# Fitting a helical minibinder to an endonuclease

## The surface under the binder

The binder covered a mixed surface on its target, an endonuclease. Strands and short stretches of helix supplied a largely nonpolar patch, bordered by an N-terminal loop and by a polar loop near the C-terminus.

Target sequence: MYEIPPITKHVWSSTHRILKNGDMVPNNGERSTLVTQGVYVIDHIPTGKFIIGQSRTVSAEVDKHIALLKTGRHPNKILQRQYSGYNMDLRMIEIPASNSKEAKKIEAQIRASNTTDYCLLN

Starting minibinder, 67 residues: MSNREVADRYVEMWEEEVRRYGHRAAHMALVLLELVLPYLSPEDREDVRRMIRRAKAEEERARRAAQ

Binder helix 1 made mostly polar contacts, including salt bridges from R9 to target E30 and from E17 to target R91. Helix 2 laid M28, V31 and L35 against the target's strands and its helix around I110. All structures and effects on binding described here were computed, not measured, and may be mistaken. Each round mutated the best design so far, the incumbent, and was judged against it. Residues belong to the binder unless assigned to the target.

## Helix 1 and the adjoining face of helix 2

In round 1, M1Q/L32P was predicted to diminish binding. Position 1 had no lasting contact with either side chain. L32 had only grazed target I93 and I95, whereas P32 lay against target W12 in a shifted pose, and Y21 lost its contacts with target P46 and D89. Proline lacks the backbone NH that a helix needs and may have distorted helix 2, although it was not tested alone.

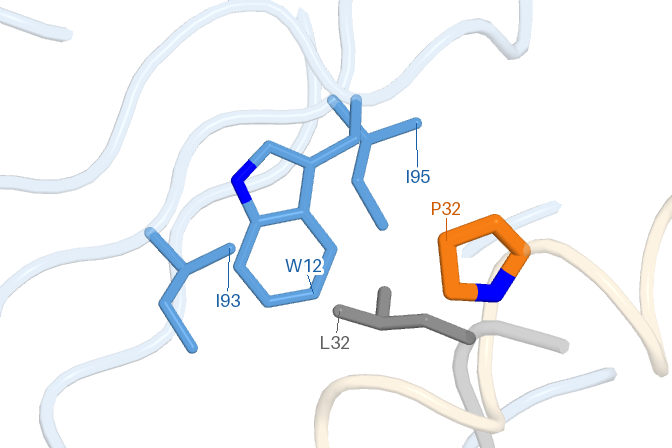
L32P beside target W12, I93 and I95, with the old side chain in gray, the new one in orange and target residues in blue. In every panel, a dashed line is a polar contact in that particular model; some don't hold up in repeat predictions, and the text doesn't count them.

Round 2 introduced Y10M/R20K, which was predicted to be harmless but brought no gain, so the starting design remained the incumbent. Y10 had hydrogen-bonded to target S13 and the backbone of target V11, bonds that methionine did not replace. R20 had sat near the like charge of target R17, while K20 made no steady contact. The pose shifted, and relief from repulsion or new packing by V6 and H27 may have offset the losses.

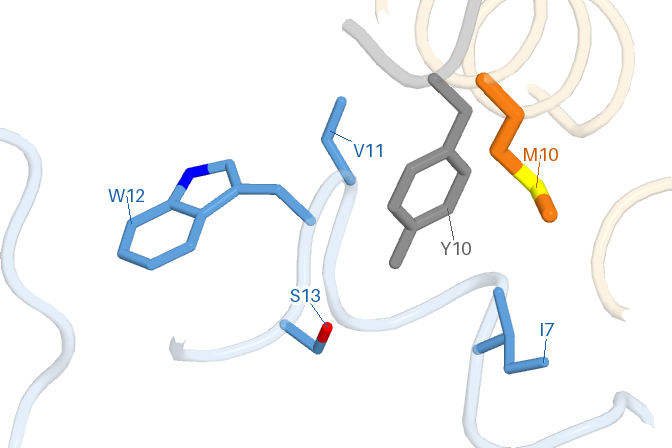
Y10M with target I7, V11, W12 and S13.

S2D/E17F/R20Y, in round 3, was predicted to be very harmful. The variant could not be placed reliably on the target, leaving no new contacts to interpret. E17 had rested on target I45 and paired with target R91. Two aromatic rings on neighbouring helical turns may have crowded this edge, but no single mutation could be blamed.

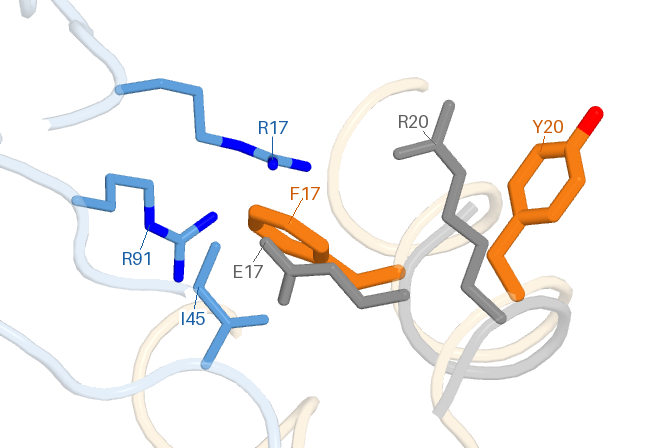
E17F and R20Y near target R17, I45 and R91, with the variant laid onto the earlier pose.

Round 4 tested M1L alone, and predicted binding was essentially unchanged. Unlike methionine, the leucine settled against target W12, but N3 lost its hydrogen bond to the backbone of target I7. The exchange appeared even, and the mutation was not kept.

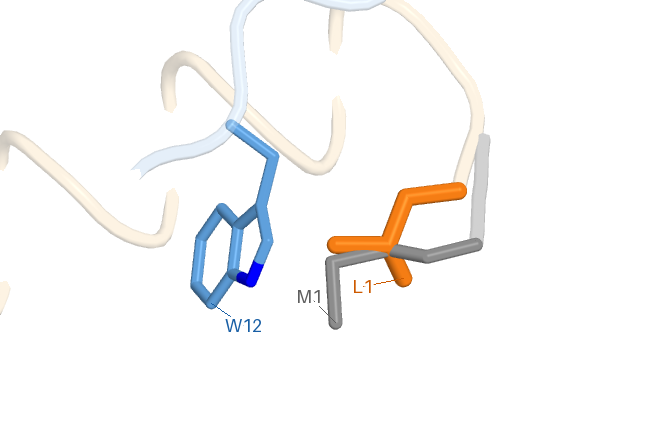
M1L beside target W12.

With Y10A/A25R/H27F in round 5, binding was predicted to diminish sharply. No dependable pose emerged. The mutations removed the groups through which Y10 had bonded to target V11 and S13, and H27 to target N114. They also put a long, charged side chain where alanine had fitted against target P46. Any of these changes could have contributed.

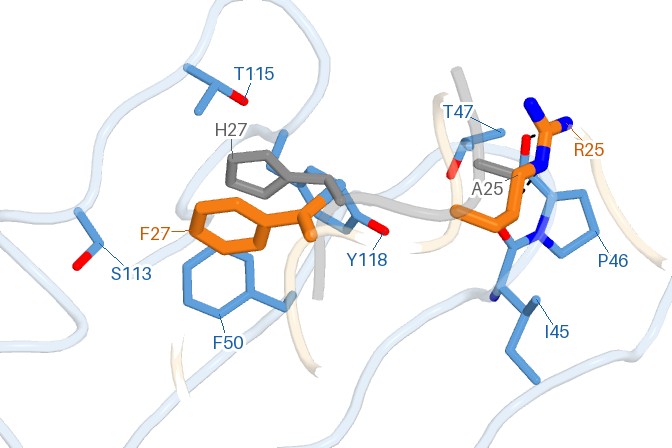
H27F and A25R with target I45, P46, T47, F50, S113, T115 and Y118.

## The middle of helix 2

Round 6 made the single mutation V31I, which was predicted to boost binding. Valine had touched target I110 and S113; isoleucine kept both and also reached target F50 and N114. Its extra carbon probably filled space between the target's strand and helix while keeping the site nonpolar. Farther away, N3 moved its hydrogen bond from target I7 to T8. This variant became the incumbent.

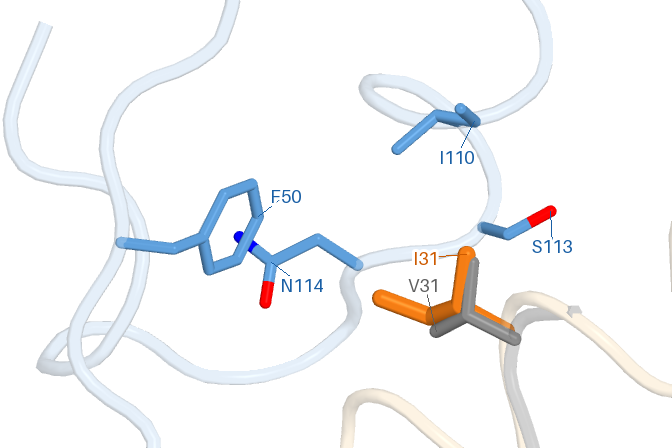
V31I among target F50, I110, S113 and N114.

In round 7, H27D/I31A/L35R was predicted to be strongly harmful. H27 had bonded to target N114 and lain along target T116 and C119, whereas aspartate met only target T115. Alanine surrendered nearly all the packing of I31. R35 kept target Q109 but exchanged target I7 and I110 for I106, and the pose shifted. Together, the mutations probably left too little nonpolar bulk and too much charge on this face.

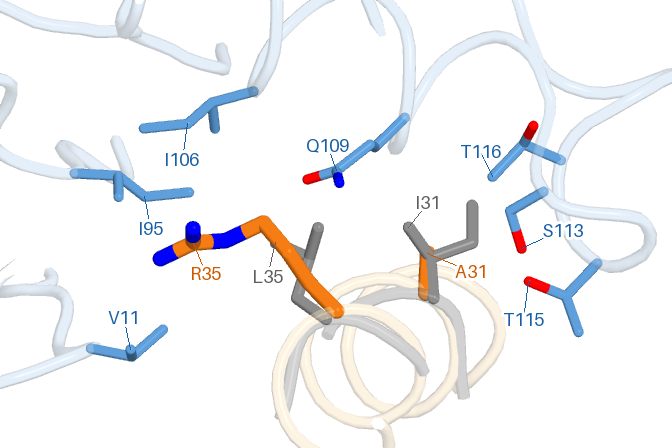
L35R and I31A with target V11, I95, I106, Q109, S113, T115 and T116.

V6A/E17N/M28I followed in round 8 and was predicted to be helpful. Position 6 only brushed the target before and after, and N17 gave up the salt bridge to target R91. I28 retained methionine's contacts with target V41 and F50, while L32 took over the contact with target I93. H27 gained a hydrogen bond to the backbone of target T115. Helix 2 may have seated better, though the credit could not be divided. All three mutations were carried forward, so the salt bridge was apparently dispensable in this setting.

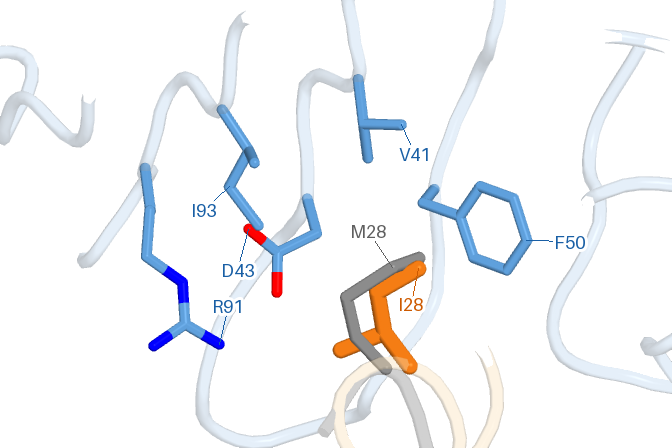
M28I with target V41, D43, F50, R91 and I93.

## Helix 2 at the target's C-terminal loop

Round 9 combined H27Y/L32K, a pair predicted to diminish binding greatly. The binder adopted a different pose. Y27 lay on target S13 and I95, away from the loop that histidine had held. Where L32 had touched target I93, K32 formed a salt bridge with target D43 and bonded to the backbone of target G48. These new polar contacts evidently did not compensate for losing the earlier arrangement.

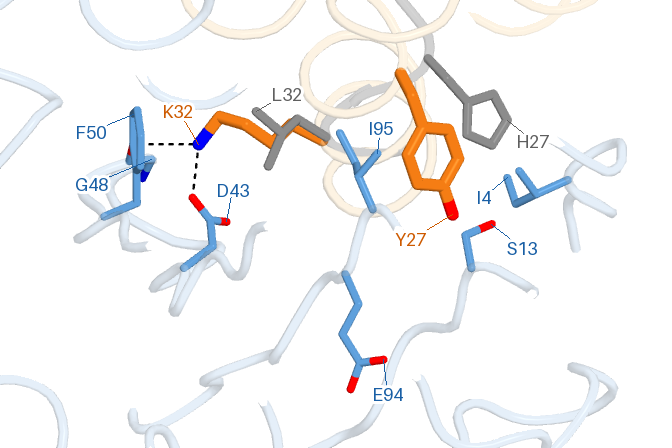
H27Y and L32K with target S13, D43, G48, I95 and neighbours, the old binder laid onto the new pose.

For R24F/H27Y/L32V, in round 10, the prediction was a large loss of binding. The pose was again different. F24 kept arginine's partner, target Y118, and spread across target V41, D43, F50 and I93. Y27 met target T115 and Y118 without histidine's backbone hydrogen bond, and position 32 moved from target I93 to I7 and I95. The phenylalanine may have competed for the patch normally occupied by I28 and L32.

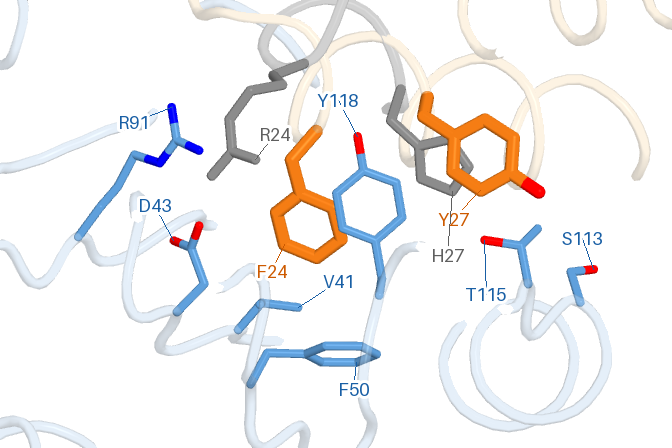
R24F and H27Y with target V41, D43, F50, T115, Y118 and neighbours, the old binder laid onto the new pose.

R24K, the only mutation in round 11, was predicted to be harmless. Lysine lay against target Y118 as arginine had, consistent with their similarly long, positively charged side chains. An added hydrogen bond from its backbone to that tyrosine brought no clear benefit, and the incumbent stayed.

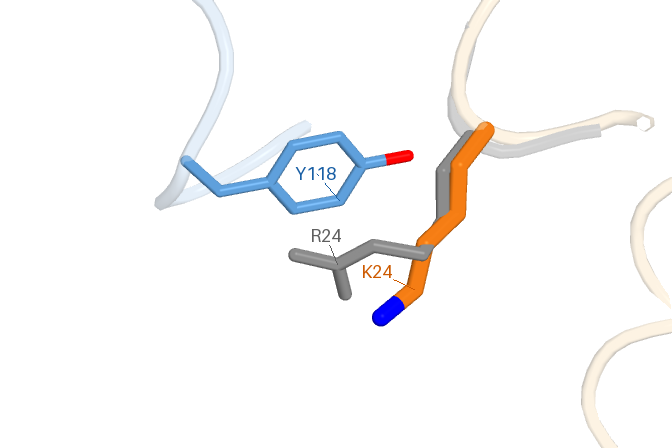
R24K beside target Y118.

Round 12 isolated position 27 with H27L, which was predicted to be very harmful. Leucine kept target C119 but lost target N114 and T116 and the hydrogen bond to the backbone of target T115; A25 also parted from target T47. This loop appeared to favor a compact ring able to donate a hydrogen bond. That reading also fitted the earlier variants with phenylalanine, aspartate or tyrosine here, although each carried other mutations.

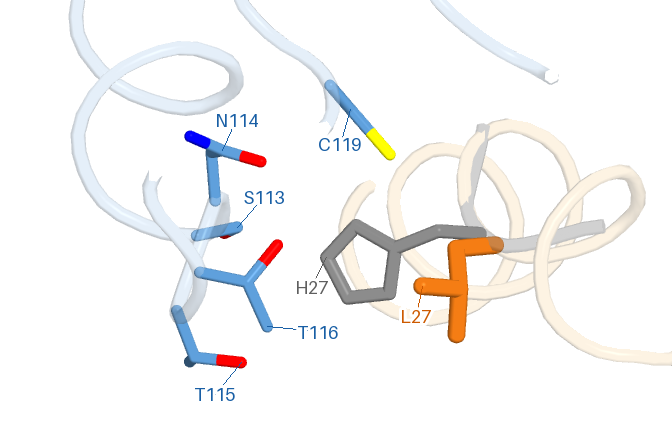
H27L with target S113, N114, T115, T116 and C119.

## The target's N-terminal loop

In round 13, A6S/Y39M was predicted to boost binding. Alanine had scarcely reached target V11, whereas serine hydrogen-bonded to its backbone, and R9 gained a bond to the backbone of target S13. Y39, which in the incumbent lay on target P5, K9 and V11, gave way to a methionine against target P6 and V11. M1 lost contact with target W12. A small hydroxyl suits exposed loop backbone, and flexible methionine may have followed the loop more easily than a rigid ring. Their effects were not separated, and both entered the incumbent.

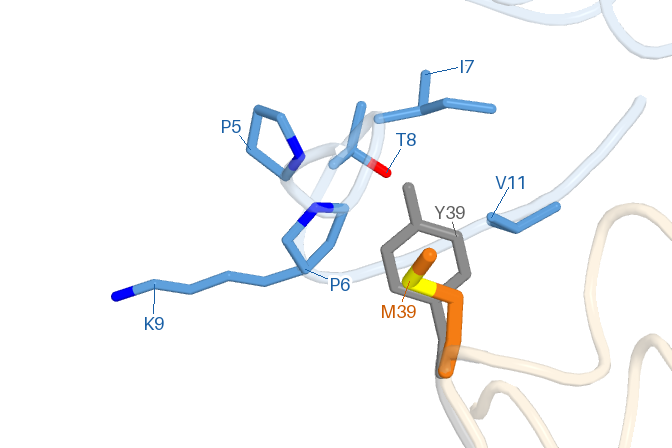
Y39M with target P5, P6, I7, T8, K9 and V11.

## Around target F50

Round 14 tested I28Y, and binding was predicted to diminish severely. Isoleucine had rested on target F50, but the tyrosine variant had no trustworthy pose. Since both methionine and isoleucine had been accommodated, the large, rigid ring was probably a poor fit between helix 2 and the target's strands.

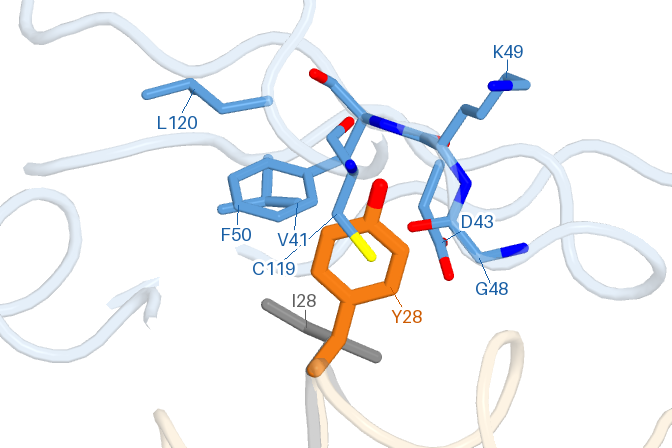
I28Y near target V41, D43, F50, C119 and neighbours, with the variant laid onto the earlier pose.

I31E, in round 15, was predicted to be harmful. Glutamate still touched target I110 and S113 but lost target F50 and N114, the very contacts isoleucine had added. H27 switched its backbone partner from target T115 to G48, and R24 left target Y118. A carboxylate is costly to bury beside nonpolar residues, which probably outweighed a new hydrogen bond from N17 to target R91.

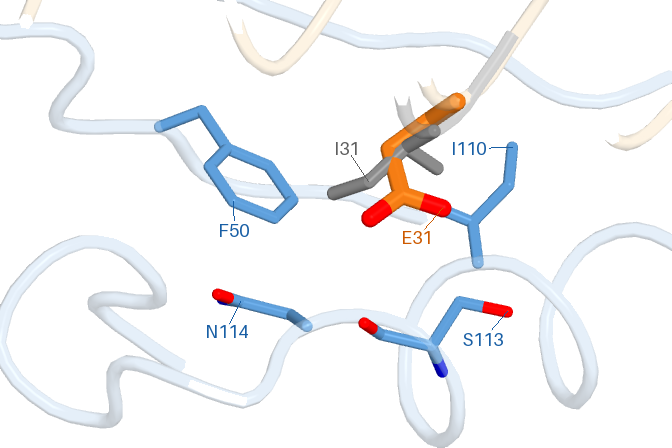
I31E among target F50, I110, S113 and N114.

Round 16 brought I28V, predicted to make little difference. Valine preserved the contact with target F50, and L35 gained one with target I110. Position 28 thus seemed to tolerate a slightly smaller aliphatic side chain, but the incumbent kept isoleucine.

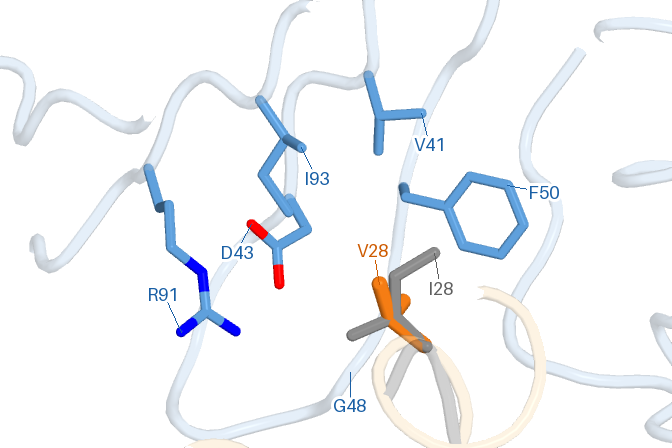
I28V with target V41, D43, G48, F50, R91 and I93.

## The edges of the interface

Round 17 applied R24K to the newer incumbent, where it was again predicted to be harmless. Both side chains lay against target Y118, and an extra hydrogen bond from H27 to target T115 gave no evident advantage. Arginine was retained.

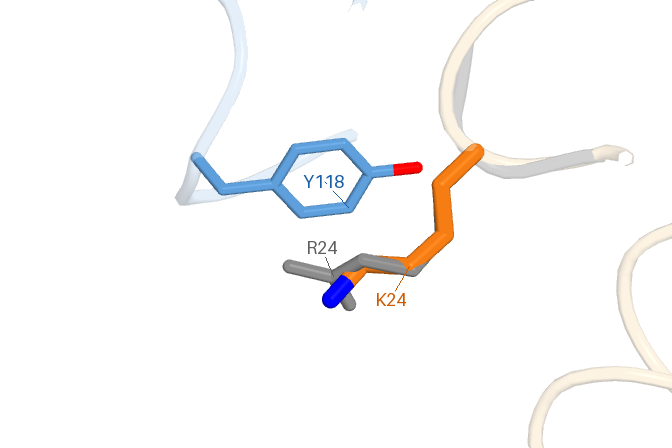
R24K with target Y118.

In round 18, S2E/E34S/V36A was predicted to diminish binding markedly. E2 bonded to and lay against target H10, which serine had hardly reached, but M1 and N3 lost their hold on that residue. S34 lacked glutamate's hydrogen bond to target S113, and A36 gave up most of valine's contact with target V11. The shortened helix 2 side chains may have cost more than E2 supplied, though none of the mutations was tested alone.

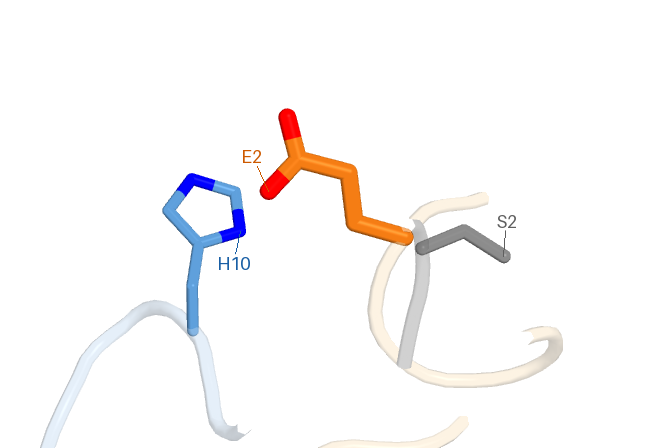
S2E beside target H10.

## The interface as a whole

The best design was the incumbent from round 13. It differed from the start by V6S/E17N/M28I/V31I/Y39M and was predicted to bind far better, with a confidently modelled interface.

Final sequence: MSNRESADRYVEMWEENVRRYGHRAAHIALILLELVLPMLSPEDREDVRRMIRRAKAEEERARRAAQ

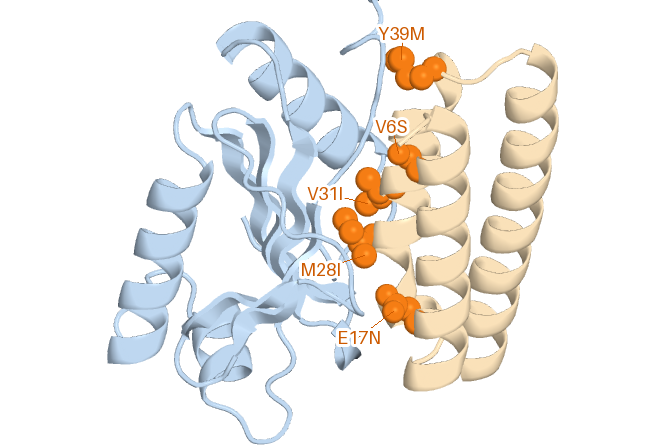
The final complex, with the target in pale blue, the binder in pale orange and side chains that differ from the start as orange spheres.

The predictions favored an aliphatic face on helix 2 with a polar anchor beside it. Single mutations gave the clearest evidence: histidine at 27 for the loop around target T115, a modest aliphatic residue such as isoleucine or valine at 28 for target F50, and isoleucine at 31 to span target F50 and I110. Combined mutations gave weaker support for leucines at 32 and 35, valine at 36, and glutamate at 34 bonding to target S113. Along the target's N-terminal loop, the favored design paired serine at 6 with methionine at 39, while N3 and R9 also bonded to the target backbone. Position 1 accepted leucine and position 24 accepted lysine. The predictions disfavored replacing H27, placing a bulky ring at 28 or burying a charge at 31, and, less certainly, putting proline or lysine at 32 or trimming the nonpolar face to alanine.